Biochemist: The target is a cell apoptosis-related protein from Apansporoblastina, possibly just one domain of it.

Its sequence: MEKNQMKNDEIIRQILDEKSLISLNNLKHINKEKGNKLQDILIQHFQMVRRLISYEEYCKIVEEIEKNTKTSEIKIKRRSNMYDLEEIE

Our starting nanobody: QVQLQESGGGLVQSGGSLRLSCAASRNNDIFDVLGWYRQAPGNQRELVASISLLNNTDYVDSVKGRFTISRDIAENTVYLQMNSLNPEDTAVYYCKGILAGGGKAYSYWGKGTQVTVSS

Predicted structure:
Amino acid sequence: MEKNQMKNDEIIRQILDEKSLISLNNLKHINKEKGNKLQDILIQHFQMVRRLISYEEYCKIVEEIEKNTKTSEIKIKRRSNMYDLEEIE
Amino acid sequence: QVQLQESGGGLVQSGGSLRLSCAASRNNDIFDVLGWYRQAPGNQRELVASISLLNNTDYVDSVKGRFTISRDIAENTVYLQMNSLNPEDTAVYYCKGILAGGGKAYSYWGKGTQVTVSS
Repeated sequence: MEKNQMKNDEIIRQILDEKSLISLNNLKHINKEKGNKLQDILIQHFQMVRRLISYEEYCKIVEEIEKNTKTSEIKIKRRSNMYDLEEIE
Repeated sequence: QVQLQESGGGLVQSGGSLRLSCAASRNNDIFDVLGWYRQAPGNQRELVASISLLNNTDYVDSVKGRFTISRDIAENTVYLQMNSLNPEDTAVYYCKGILAGGGKAYSYWGKGTQVTVSS
């Protein structure tokens, strides 16, 4: 079996639709660590449920990940963008 | 800390039925995918059945029509109804989950439950 990160990048293009792939690639550019973690979750998802991941399902997965992430320590700050929360650690 | 605990295994006659359950330790830890793997002696662990948050399912061919996976999102529990069991279904059955979370670990395994089908 060939171990290759480029192979994983090819796999993700085969399992996501265009809108999902654009969203994932944007996240990887903004925050490579978070984007790679999401990519790993999506690949493991496909390994267990061998169906293409629709944009609806992609968005639901991202939504649930964001909910769970907010259980970490978070200080509330006044910001112009109410959608952005930062972990303080 | 998320933990997965299987129950419902045991000894059953060929042609019989068993229902496996796997519960997560905390109801607020939502799994993207839950599923069942099995490992017979001398074999690799293989995927048996899986179910996603949006109820997309997958089954290995050898169990289609005999096994049914379902989940209860409110109880954070996955079930495997196993009907028409035969001796080839004998294995340790493991629950696996892919957590929809941002932590360091997102793949979790249970400790396994033995299913033995006698002829």

Where does it sit?

Structural biologist: On a mostly helical surface, where the target's I41, M48, V49 and I61 lie among charged residues such as R51, E57 and E64. Numbering runs sequentially along each chain, without an antibody scheme. All structures and binding effects here are predictions, and experiments might disagree.

Biochemist: Each variant mutates the template, our best nanobody so far. Is complex formation favoured or disfavoured by V33R?

Structural biologist: Strongly disfavoured in the prediction. V33, in CDR1, rests against target H45, M48 and V49, whereas arginine yields no reliable pose. A long, charged side chain probably cannot fit that largely nonpolar patch.

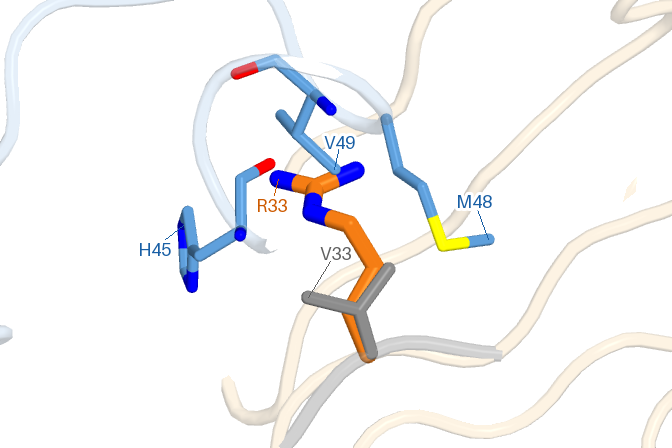
V33R overlaid on the template pose by target H45, M48 and V49, with the old side chain gray, the new orange and target residues blue. Each close-up shows one of several predicted models, with close polar atoms joined by dashes; the text goes by what most predictions agree on, which may be fewer bonds.

Biochemist: Does L34V/A100Y cost us any binding?

Structural biologist: No, predicted binding improves, and this becomes the template. Position 34 only grazes target M48 either way. In CDR3, A100's side chain touched target E64; tyrosine also reaches I41, I61 and I65 and hydrogen-bonds to H45. The pose shifts, and our D32 gives up that histidine. The ring plausibly fills a hydrophobic space, though neither mutation is tested alone.

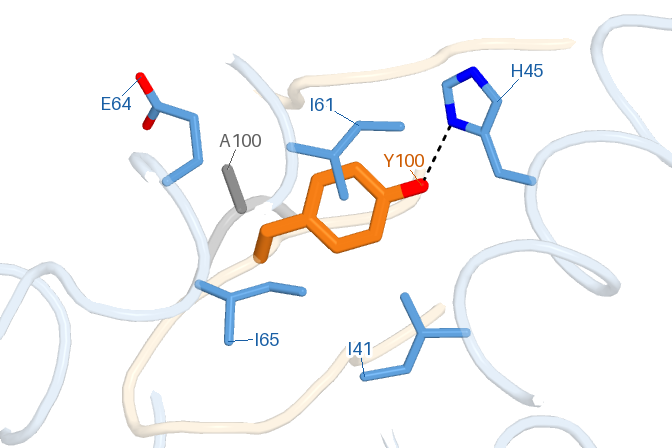
A100Y among target I41, H45, I61, E64 and I65, with the old binder overlaid on the new pose.

Biochemist: Does D32W/S52Y bind less or more avidly than the template?

Structural biologist: Far less avidly, by prediction, with no dependable pose. D32 formed a salt bridge with target K70, and S52, in CDR2, touched V49. Lost charge or aromatic crowding could be responsible.

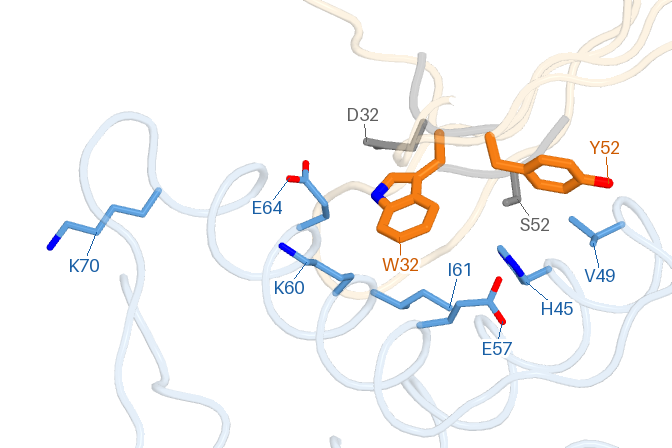
D32W/S52Y near target V49, E57, E64 and K70.

Biochemist: Is the complex favoured by S50D/A105I?

Structural biologist: It is predicted to be heavily disfavoured, and no clear pose emerges. S50 hydrogen-bonded to the backbone of target M48, where a carboxylate may be unwelcome. A105 lay against target I41, where isoleucine may be too bulky.

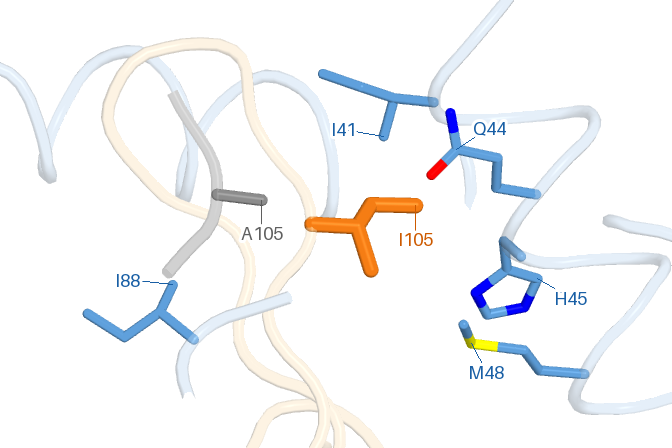
A105I near target I41, Q44 and I88.

Biochemist: Does S52N cost anything?

Structural biologist: No, modelled binding holds about level, so the template stays. Asparagine keeps the contact with target V49 and adds a hydrogen bond to E57, but our L53 loses E57 as the pose shifts, perhaps cancelling the benefit.

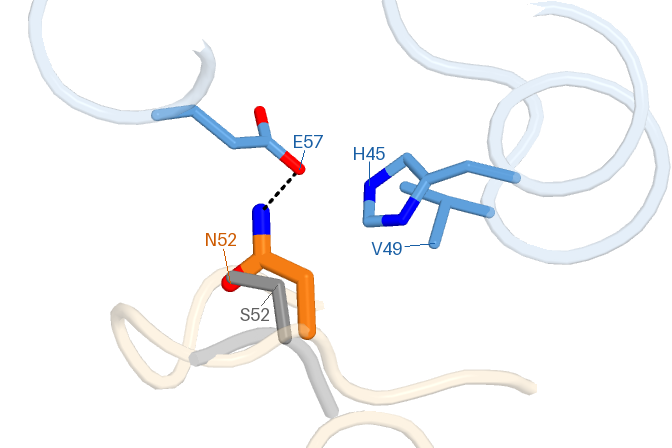
S52N beside target H45, V49 and E57.

Biochemist: Is V34A/Y106F a less or more avid binder?

Structural biologist: Less avid, in the prediction. Alanine still just brushes target M48, but our framework Y37 loses it. Y106 leaned on target I74, while phenylalanine finds no lasting contact. The hydroxyl may matter, though either mutation could be responsible.

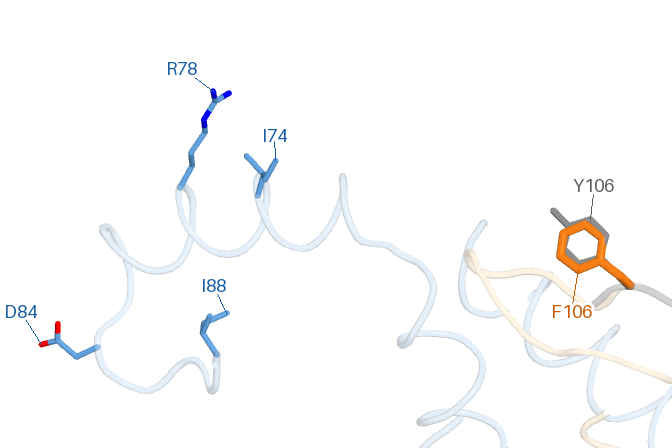
Y106F near target I74, R78, D84 and I88.

Biochemist: Does D32Y/G101K favour the complex?

Structural biologist: The model strongly disfavours it and gives no trustworthy pose. The salt bridge from D32 to target K70 goes again, and lysine replaces a glycine that skimmed target E64, I65 and K67. That CDR3 stretch may lack room, but the effects are inseparable.

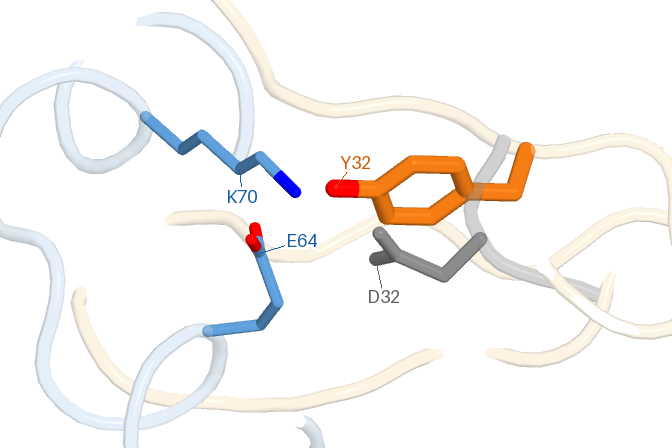
D32Y overlaid on the template pose near target E64 and K70.

Biochemist: Is there a cost to Y106V?

Structural biologist: Yes, a large predicted loss. Valine drops the contact with target I74, and the pose shifts, separating our Y37 from M48 and our L53 from E57 and I61. Tyrosine may help brace the whole arrangement.

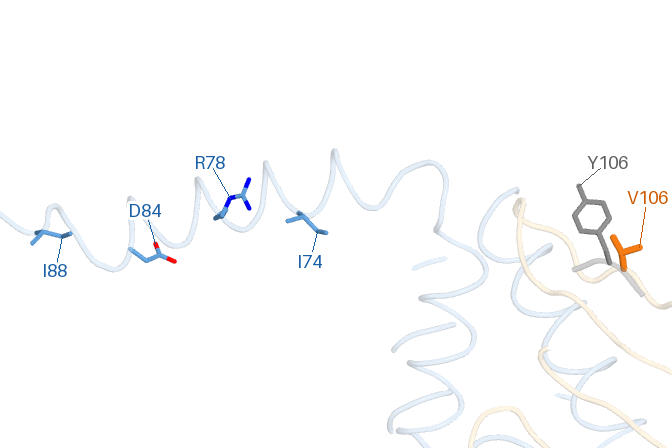
Y106V near target I74, R78, D84 and I88.

Biochemist: How avidly does I98R bind?

Structural biologist: Much less avidly, as computed. I98, in CDR3, nestles against target Q44 and M48; with arginine, no pose is convincing. Burying a charge there is probably expensive.

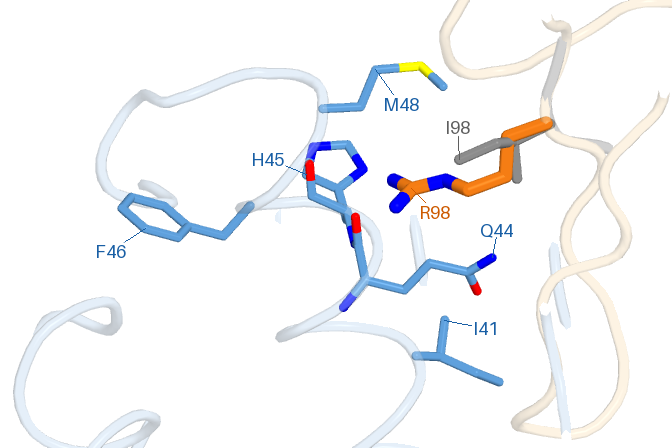
I98R overlaid on the template pose by target Q44, H45 and M48.

Biochemist: Is complex formation favoured by A105L?

Structural biologist: Sharply disfavoured, the model says. Leucine keeps target I41 and adds Q44, but the nanobody shifts, and our Y37 and S50 no longer lie against M48. The larger side chain may act as a wedge.

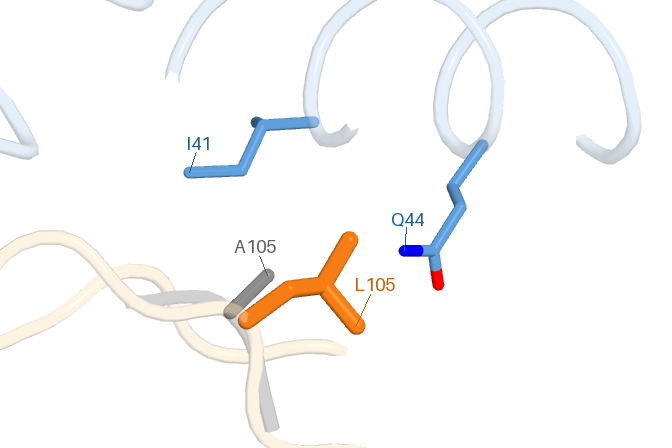
A105L beside target I41 and Q44, with the old binder overlaid on the new pose.

Biochemist: Do we lose anything with G35W?

Structural biologist: Yes, predicted binding falls steeply, leaving no credible pose. G35, in CDR1, sits at the fringe of target M48, and an indole probably takes up space the methionine needs.

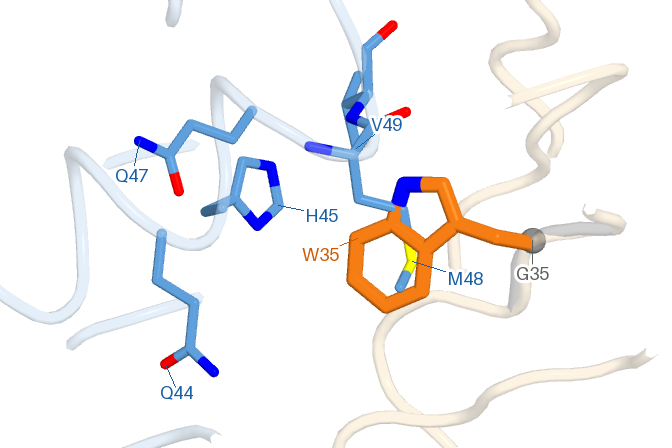
G35W overlaid on the template pose near target Q47, M48 and V49.

Biochemist: Does D58E/Y106V bind less or more avidly?

Structural biologist: Less avidly, by prediction. In CDR2, the longer acid moves its salt bridge from target R50 to R51. Valine again loses target I74, and our Y37, L47 and S50 stop pressing on M48. The drop is milder than with Y106V alone, so D58E may partly compensate.

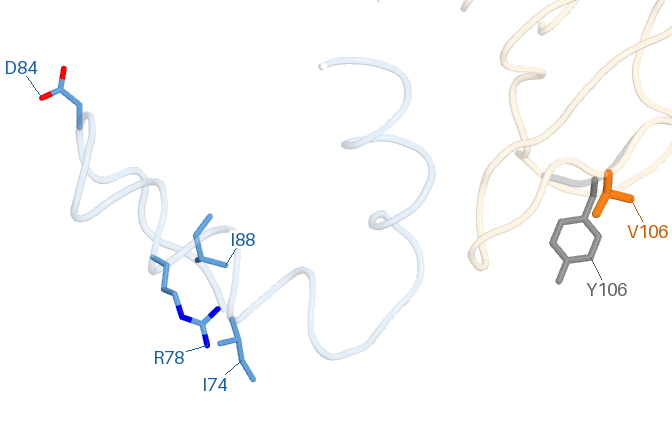
Y106V near target I74, R78, D84 and I88.

Biochemist: Is the complex favoured or disfavoured by D29S?

Structural biologist: Neither; predicted formation hardly changes, and we keep the template. This CDR1 position grazes target E73, and as serine K70 too. New CDR3 contacts with target E87 and I88 bring no evident benefit.

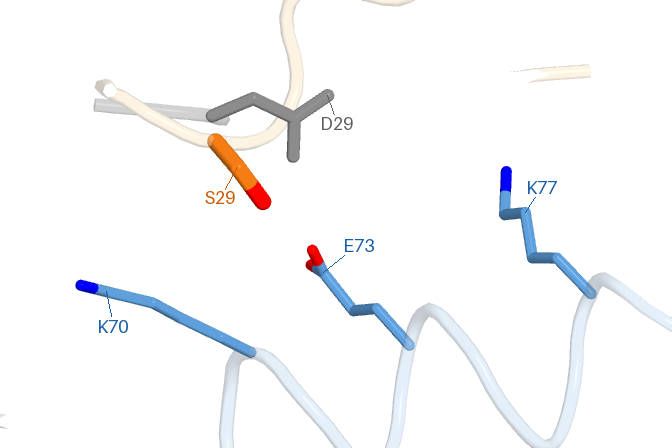
D29S near target K70, E73 and K77.

Biochemist: Does G101S/Y106V cost us binding?

Structural biologist: Yes, modelled binding weakens, though less than with Y106V alone. Valine loses target I74, and serine just brushes N68, leaving glycine's former neighbours. Our G102 loses its backbone hydrogen bonds to target I65 and K67, while Y100 gains one to N68. The contacts don't clearly explain the milder drop.

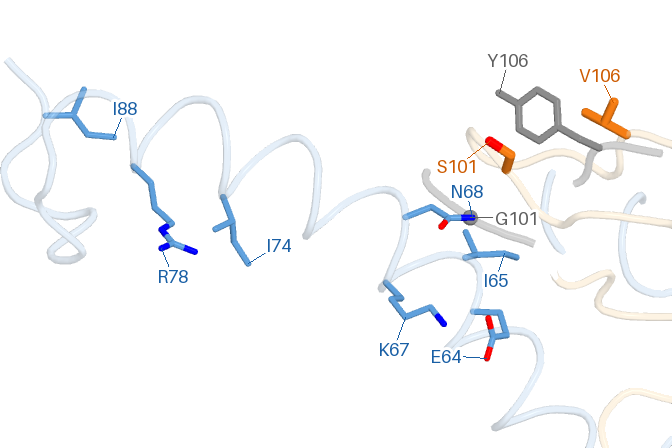
G101S/Y106V near target I65, K67, N68 and I74.

Biochemist: Is R26D less or more avid?

Structural biologist: About equally avid in the model, so it isn't adopted. R26, in CDR1, scarcely reached target E73, and aspartate has no steady partner. Our Y37 and S50 slip off target M48 here too, so that alone cannot explain the earlier losses.

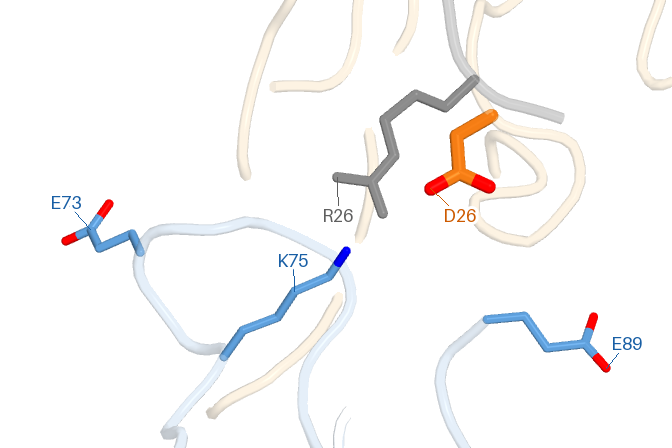
R26D near target E73, K75 and E89.

Biochemist: Does V34P favour complex formation?

Structural biologist: It is strongly disfavoured in the prediction, with no reliable pose. Valine hardly touched target M48, so I suspect proline distorts the backbone supporting our V33.

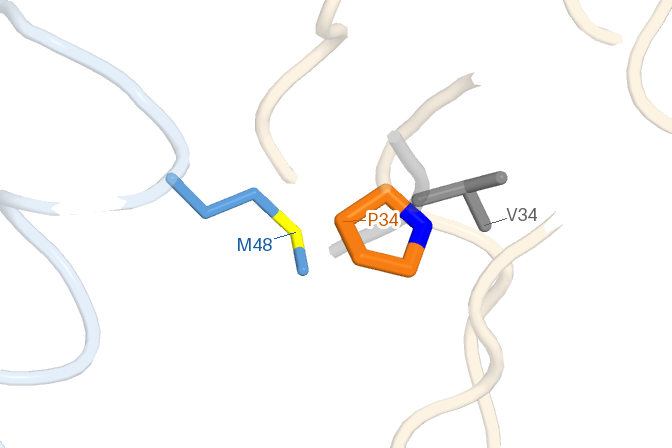
V34P overlaid on the template pose near target M48.

Biochemist: Does S107Y cost us anything?

Structural biologist: No, it gains predicted binding and becomes the template. In CDR3, serine touched target E87; tyrosine instead lies against Q44. Its flat ring may suit the glutamine's planar amide.

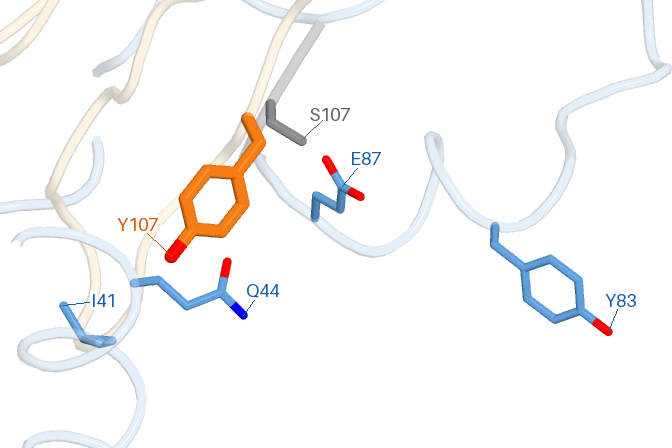
S107Y near target I41, Q44, Y83 and E87.

Biochemist: Does Y107L bind less or more avidly than that template?

Structural biologist: Less avidly, as modelled. Leucine also touches target Q44, so the contacts don't explain it. Tyrosine's shape or polarity may fit better.

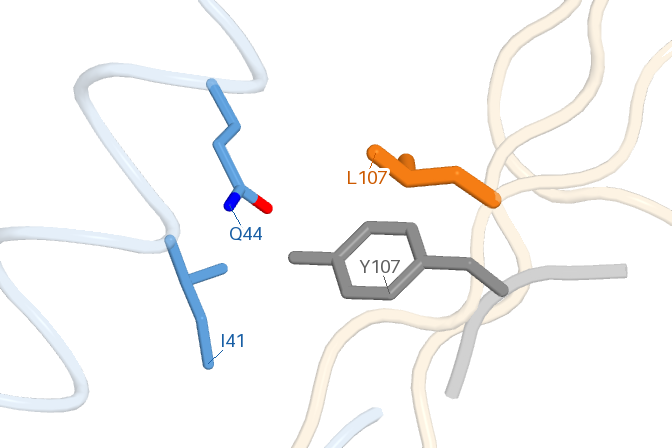
Y107L beside target I41 and Q44.

Biochemist: Is the complex favoured by R26M?

Structural biologist: Predicted formation is essentially unaffected, and the template stands. Neither side chain holds a target contact, though our D29 picks up K70 and T71.

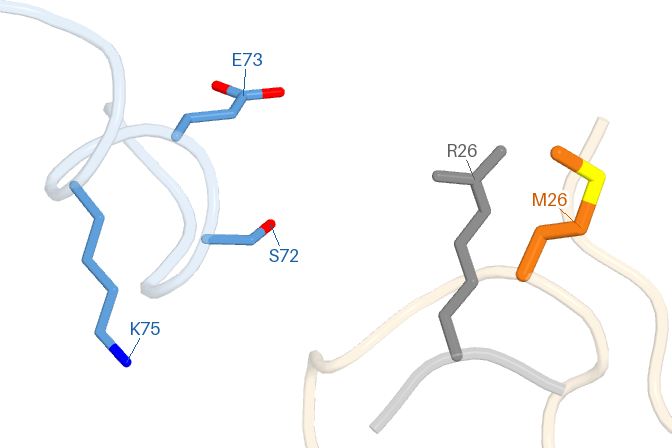
R26M near target S72, E73 and K75.

Biochemist: Which design comes out best?

Structural biologist: L34V/A100Y/S107Y, predicted to bind far better than the start, with a well-defined modelled interface.

Its sequence: QVQLQESGGGLVQSGGSLRLSCAASRNNDIFDVVGWYRQAPGNQRELVASISLLNNTDYVDSVKGRFTISRDIAENTVYLQMNSLNPEDTAVYYCKGILYGGGKAYYYWGKGTQVTVSS

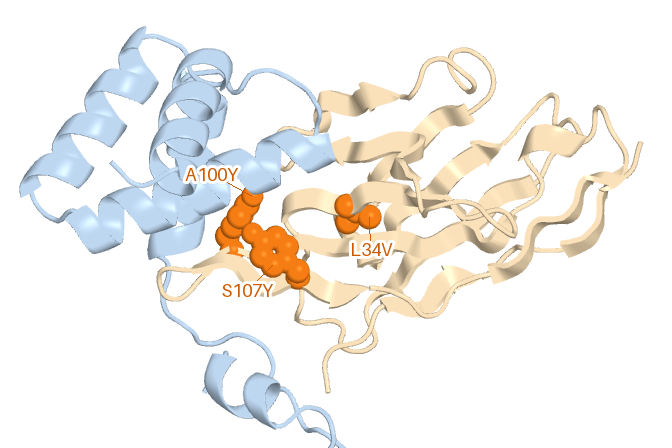
The final complex, with the target pale blue, the binder pale orange and side chains that differ from the start as orange spheres.

Biochemist: So what does this target want from a binder?

Structural biologist: The predictions favour nonpolar cover for target M48 from our V33 and I98, with glycine at 35. They favour tyrosine at 100, spanning target I41, I61 and I65 and hydrogen-bonding to H45, alongside tyrosines at 106 and 107, which finally rest on target I88 and Q44.

In the modelled complex, our G102 and G103 bond to the target backbone around I65. CDR2 supplies S50 for the backbone at target M48, leucines 53 and 54 along E57 and K60, and D58 for R50. Position 52 accepts serine or asparagine, and peripheral positions 26 and 29 tolerate the changes tried.

The predictions argue against arginine at 33 or 98, bulk at 35 or 105, proline at 34, and smaller aliphatic replacements for tyrosines 106 and 107. Aromatics at 32 and aspartate at 50 are also suspect, though each appears only alongside another mutation.